# A nanobody against a Psychrosphaera UPF0158 protein

A helical lysine stands out in this binding site, a positive charge on a surface otherwise rich in acidic and hydrophobic side chains. It belongs to the target, a UPF0158 family protein from an unclassified Psychrosphaera. All structures and binding effects here are computed, and none is measured.

Target sequence: MIIDLDEIINAVEFVSASHVFDNEAYINRKSGDIIYIGDLIDEPAPSDLNEAGKYLQIPTKRALDLGKRLALDFTALNMPDKSGYILSVFSRSGAYERFKTLLDNRGQTENWYAYENNKIKVAVIDWCKANSINYT

Starting nanobody: DVQLVESGGGVVQPGGSLRLSCVASGYPFRFDVMGWYRQAPGKEREKVAHIFKEFLITYADSAKGRFTISRDESKNTVYLQMNSLRPEDTAAYYCRAVDSDDEKDYWGQGTLVTVSS

Here is the predicted structure of the unmutated complex.
Amino acid sequence: MIIDLDEIINAVEFVSASHVFDNEAYINRKSGDIIYIGDLIDEPAPSDLNEAGKYLQIPTKRALDLGKRLALDFTALNMPDKSGYILSVFSRSGAYERFKTLLDNRGQTENWYAYENNKIKVAVIDWCKANSINYT
Amino acid sequence: DVQLVESGGGVVQPGGSLRLSCVASGYPFRFDVMGWYRQAPGKEREKVAHIFKEFLITYADSAKGRFTISRDESKNTVYLQMNSLRPEDTAAYYCRAVDSDDEKDYWGQGTLVTVSS
């Protein structure tokens, strides 16, 4: 079976909102269907969810190392004068709010989204290869 | 100074239609989730519909088949097309927007929908 890469990327984004919603997602390895589970999803979880080898859990962006490291890397490339600031920001609460404020003040918001989107795609492709998931 | 402003509410007869809009302003980033809730007098606020990014839509059972949620990703705007309205749809309708990175959960002030003859 072959899965649309964009569908897998969407699922990664969905599960990454789990700190606000209890979001999970799974690939059915046989059908290629993506199953969404969470507070916003009315359908109950499949009864066979725990059946060995049947489902592959979709990782969060954090599990793919697309959190703090990505923000630090972006800053080093695009705002190197702020590398120390951002390193200190991510040692405290409210890090993403402060990072987003910096992006806005520097006119870097659209560049950040393009960078993040590209890095998510690369990480998902690598994850698919590591898990023998065929994609288009 | 993020503001969510609903519009499109009003008085309509049973069987009629309304289109609600909600515009988020003062936020330079896109929200992960936008949605609609409603609260009738004397009742708890309840989910009507959510849209996650542009790809995952959910509806409360009471809305399925009659209401359609959509969004304009570029403008942080969400819509609710409400068809075949019934008196039990009478409520204040609230827009919700969520930025999951910062755990920010924003609500509008509401727009009143009244369905009566």

Numbering runs sequentially along each chain, without an antibody scheme. The lysine is target K100, initially paired with binder D99, D101 and D102 in CDR3. CDR1 lies against target D104, T109 and Y113, while CDR2 meets target E13 and a hydrophobic patch of F14, Y36, L40 and I41.

## The CDR2 edge and the F21 patch

Y59K, in CDR2, leaves predicted affinity about level. Both tyrosine and lysine only graze target D42, and no salt bridge forms there despite the new positive charge. The starting design remains the running best.

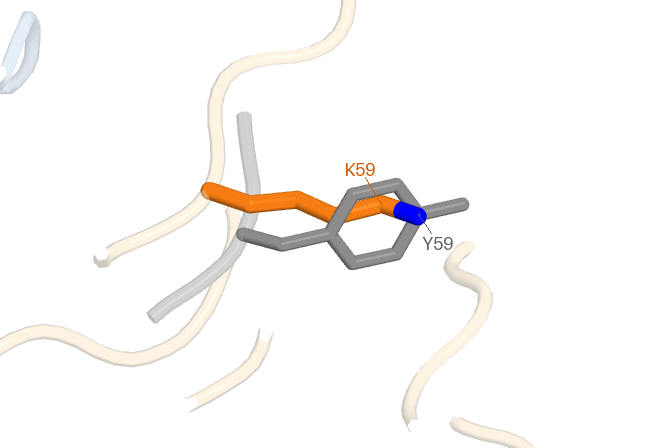
Y59K is shown with the old side chain gray and the new one orange; target residues, blue in the close-ups, are too distant to appear here. Each close-up shows one of several predicted models, with close polar atoms joined by dashes; only those that persist from model to model count as bonds in the text.

V98L, in CDR3, is computed to be favorable and becomes the running best. Like valine, leucine rests against target V20 and F21, and its longer reach may fit this nonpolar surface better. Elsewhere, binder E103 gains contact with target V20 and binder D61 no longer crowds the like-charged target D42, although binder F29 and R96 lose some packing.

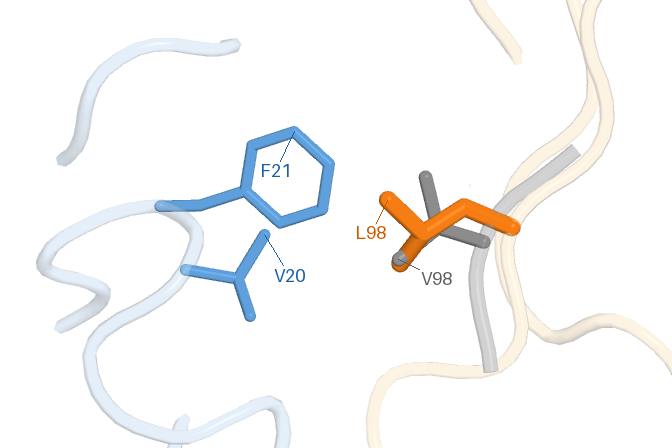
V98L is shown with target V20 and F21.

## Across the three loops

F55G+S100A+E103G comes out behind in the prediction and is dropped. In CDR2, glycine removes the ring that lies against target N10 and Y36. In CDR3, A100 keeps the contact with target A17, but G103 gives up target V20. Lost packing is a plausible cost, though no single mutation can be blamed.

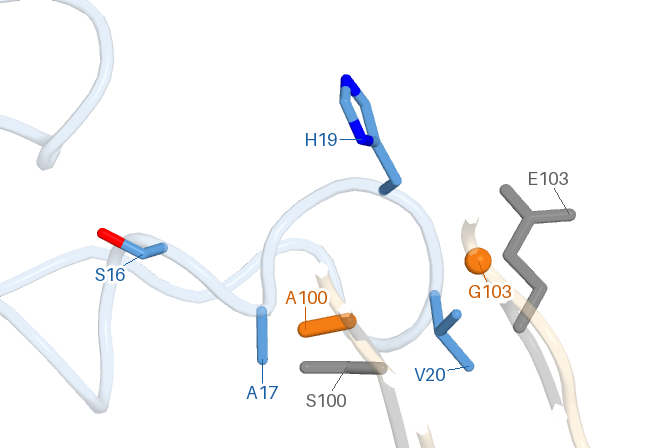
S100A and E103G are shown with target S16, A17, H19 and V20.

R30M+F52I+L98V is neutral in the calculation, so the running best stands. In CDR1, M30 loses the salt bridge to target E110 but keeps the backbone hydrogen bond to target Y113, which needs no particular side chain. In CDR2, I52 retains target F14 and trades E13 and A17 for L40. Binder V98 touches target F21 but not V20. New contacts from binder Y27 and F29 may offset these losses.

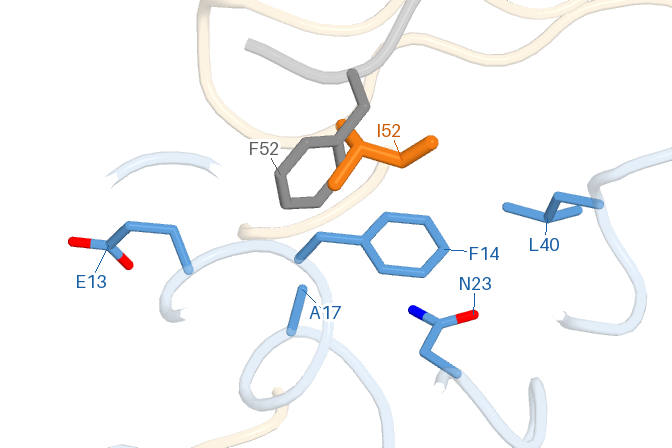
F52I is shown among target E13, F14, A17, N23 and L40.

Y27L+F55Y+K104L also comes out about even in the prediction and is not kept. In CDR1, L27 settles against target E97, while L104 in CDR3 gives up a salt bridge to that same residue. Binder Y55 holds target N10 but loses Y36. The whole pose shifts, making the individual effects hard to separate.

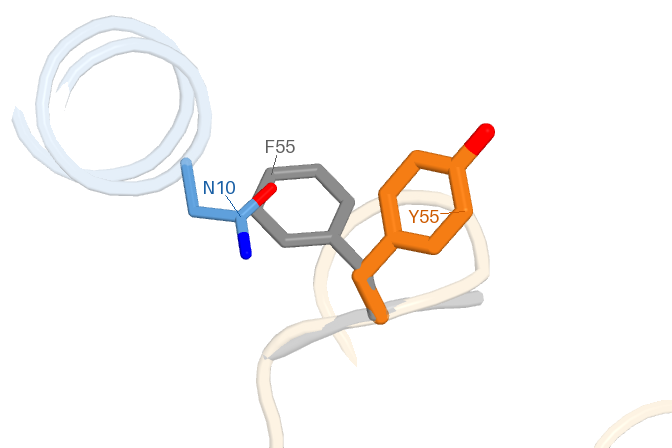
F55Y is shown beside target N10, with the old binder laid onto the new pose.

D32S+L56I+E103K is disfavored by the calculation and set aside. Position 32 in CDR1 has little contact to lose. In CDR2, I56 keeps target F14 and Y36 but misses I41, perhaps because isoleucine branches closer to the backbone, and neighboring F55 leaves target Y36. Binder position 103 reverses charge and moves from target V20 to H19. Any of these changes could contribute.

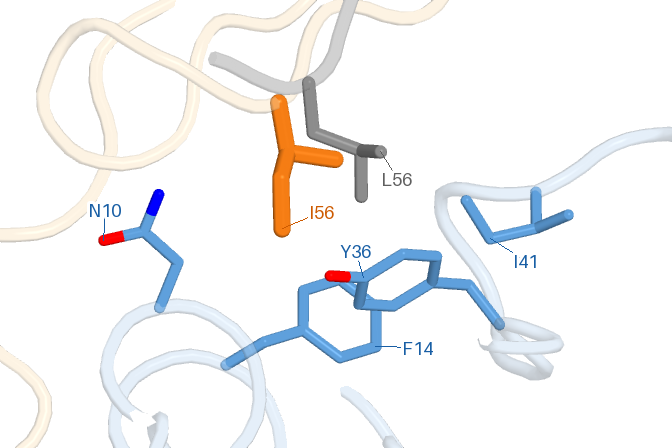
L56I is shown with target N10, F14, Y36 and I41.

With P28R+D32W+F52K, predicted affinity falls sharply, and the variant is discarded. The binder cannot be placed reliably, so its new contacts are unknown. In the running best, P28 in CDR1 meets target D104, D32 skims target A17, and F52 covers target E13, F14 and A17. Putting a charge on that largely nonpolar surface, with a bulky tryptophan nearby, may disrupt the fit.

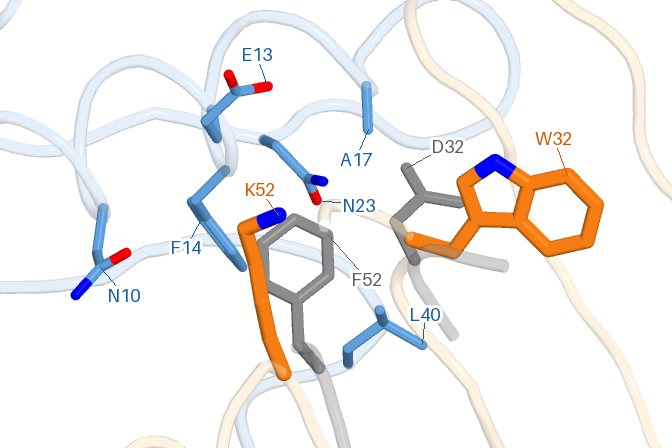
F52K and D32W are shown with target residues including E13, F14, A17 and L40.

## Around target K100 and E13

Y27R+D99S+D101L is computed to be unfavorable, leaving the running best unchanged. In CDR3, S99 loses the salt bridge to target K100, and L101 only brushes target Y96. Binder R27 finds no stable partner. Salt bridges from binder K53 to target E13 and from binder K104 to target E97 also disappear, suggesting that lost charge pairing is the cost.

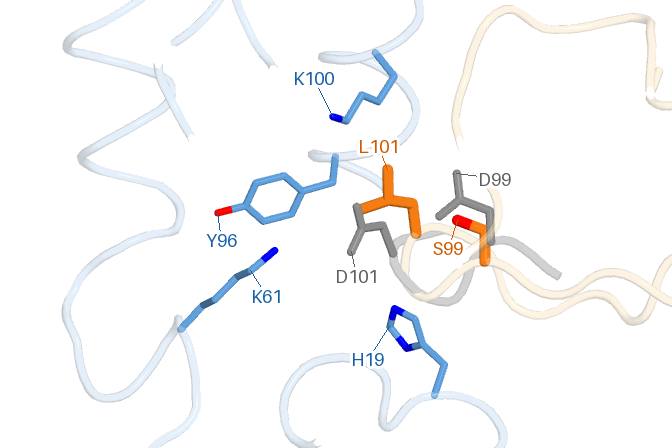
D99S and D101L are shown with target H19, K61, Y96 and K100.

K53R, in CDR2, makes little difference to predicted affinity and is not adopted. Arginine preserves the lysine's salt bridge to target E13, so either positive side chain appears to serve.

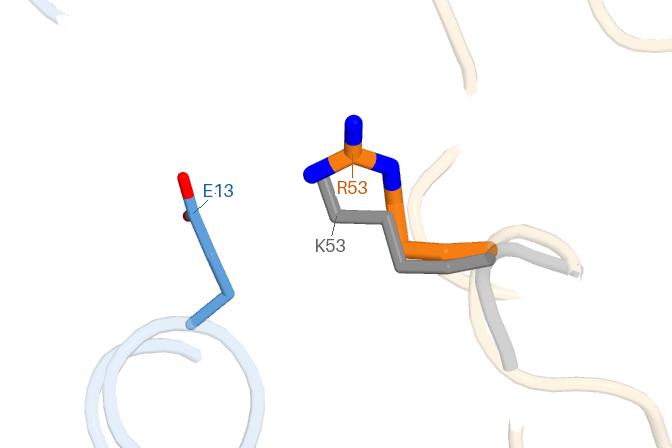
K53R is shown beside target E13.

F29K, in CDR1, comes out behind in the prediction and is rejected. The phenylalanine lies against target K100, D104 and T109, whereas lysine makes no lasting contact. Neighboring binder R30 also loses its backbone hydrogen bond to target Y113. The ring probably seats the loop by packing against the nonpolar portions of these polar residues.

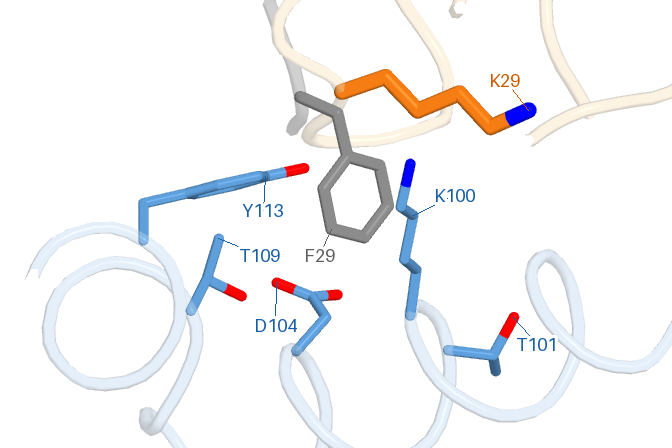
F29K is shown with target K100, T101, D104, T109 and Y113.

K53R+F55G+K104L is favored by the calculation and joins V98L in the running best. The pose shifts, and binder R53 pairs with target E116 instead of E13, though it also approaches the positive target K61. Binder G55 gives up target N10 and Y36, and L104 loses the bridge to target E97. In exchange, binder Y27 hydrogen-bonds to target K100, and framework K47 packs against target D39 and bonds to its backbone. Each mutation has already appeared in a neutral or unfavorable variant, so the gain may depend on the combination and its new pose.

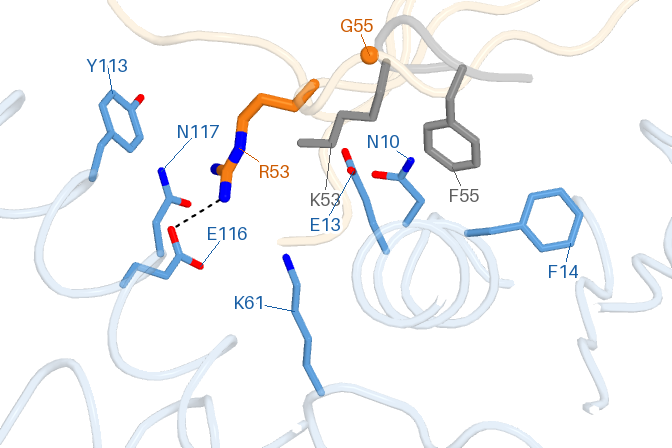
K53R and F55G are shown with target residues including N10, E13, K61 and E116.

## The D104 helix and the CDR2 face

P28K, in CDR1, is computed to be about neutral and is not retained. Proline now only skims target D104, and lysine forms a salt bridge with it, while binder E103 loses a hydrogen bond to target H19. A new ion pair may add little when both charges must shed water to form it.

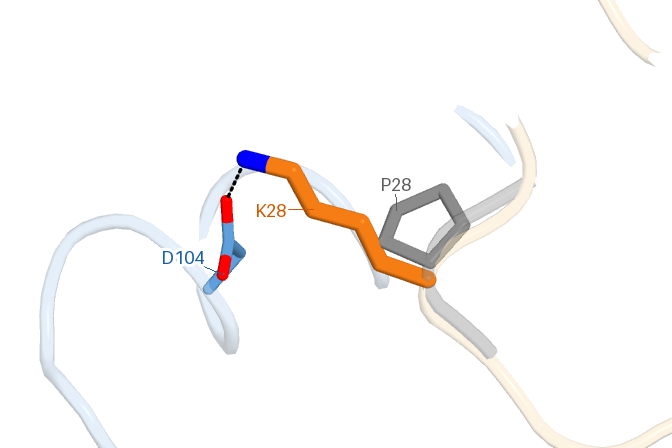
P28K is shown beside target D104.

With P28K+G55F+T58I, predicted affinity rises, and all three mutations enter the running best. Binder K28 packs and pairs with target D104, while the restored F55 only grazes target N10. In CDR2, T58 touches target I41, whereas I58 reaches F14 and L40 as well. Since P28K alone is neutral, fuller coverage of this hydrophobic patch is a likely contributor, but no variant isolates T58I. Binder R30 also takes over the bridge to target E116, and binder R53 moves clear of target K61.

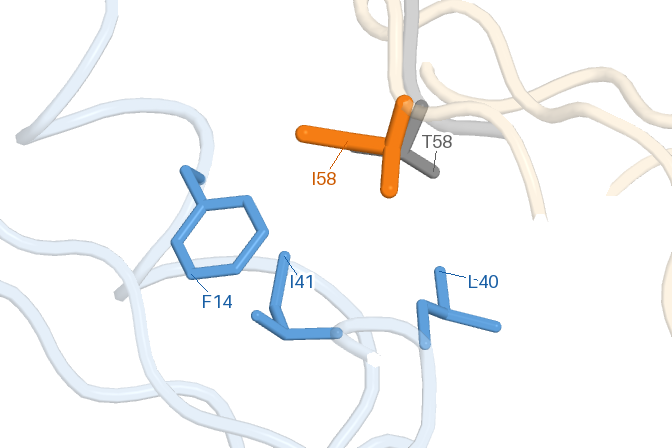
T58I is shown with target F14, L40 and I41.

F29D is strongly disfavored by the calculation and is dropped. Aspartate makes a salt bridge to target K100 and a hydrogen bond to target Y113, but lacks the ring's packing against target D104 and T109. Its CDR1 neighbors suffer too: K28 loses its bridge to target D104, and R30 loses its bonds to target Y113 and E116. As with F29K, a charged side chain seems unable to hold this loop in place.

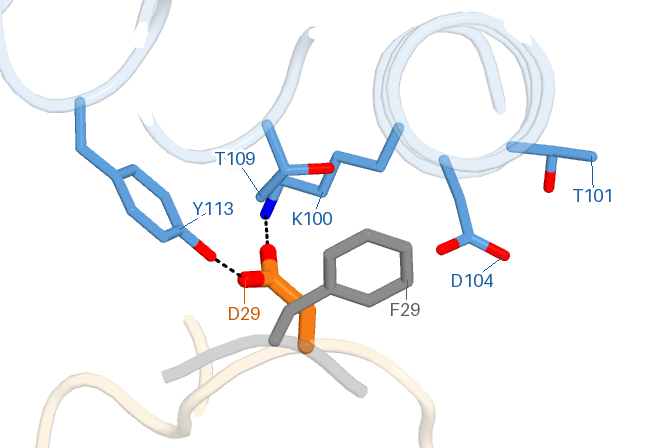
F29D is shown with target K100, T101, D104, T109 and Y113.

F55Y leaves the prediction essentially unchanged, and the running best keeps phenylalanine. Either ring makes only glancing contact with target N10, so the added hydroxyl appears to offer little at this CDR2 position.

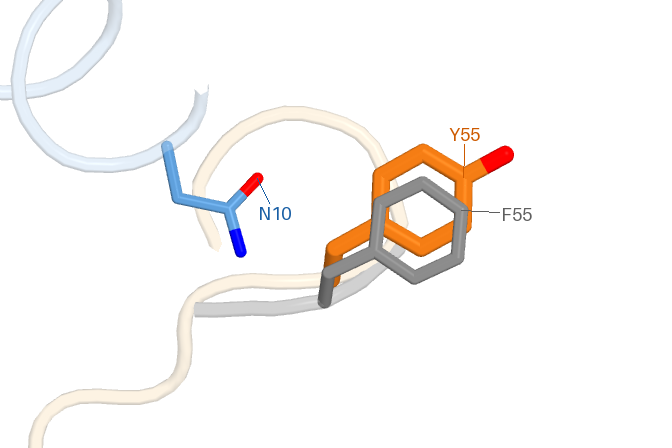
F55Y is shown beside target N10.

## The whole interface

The best design overall carries P28K+K53R+T58I+V98L+K104L. It comes out far ahead of the starting nanobody in the prediction, and its interface is modelled with confidence.

Final sequence: DVQLVESGGGVVQPGGSLRLSCVASGYKFRFDVMGWYRQAPGKEREKVAHIFREFLIIYADSAKGRFTISRDESKNTVYLQMNSLRPEDTAAYYCRALDSDDELDYWGQGTLVTVSS

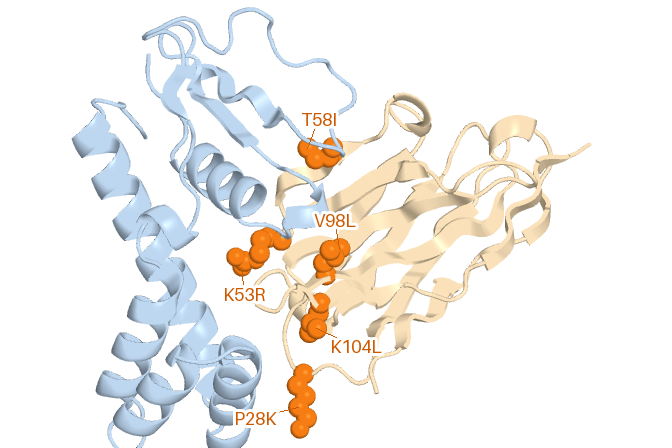
The final complex is shown with the target pale blue, the binder pale orange and the side chains that differ from the start as orange spheres.

The predictions favor hydrophobic packing bordered by complementary charges. Single mutations give the clearest support to binder F29, against target K100, D104 and T109, and to leucine over valine at binder position 98, against target F21. Combined mutations suggest nonpolar side chains at binder positions 52, 56 and 58, around target F14, and acidic CDR3 residues facing target K100.

At binder position 53, either lysine or arginine can pair with target E13. Binder K28 complements target D104 but brings no predicted gain alone, and binder positions 55 and 59 tolerate some variation. The calculations argue against a charge of either sign at position 29, even one that makes a salt bridge. More tentatively, they also disfavor a charge at position 52 and removal of the CDR3 aspartates.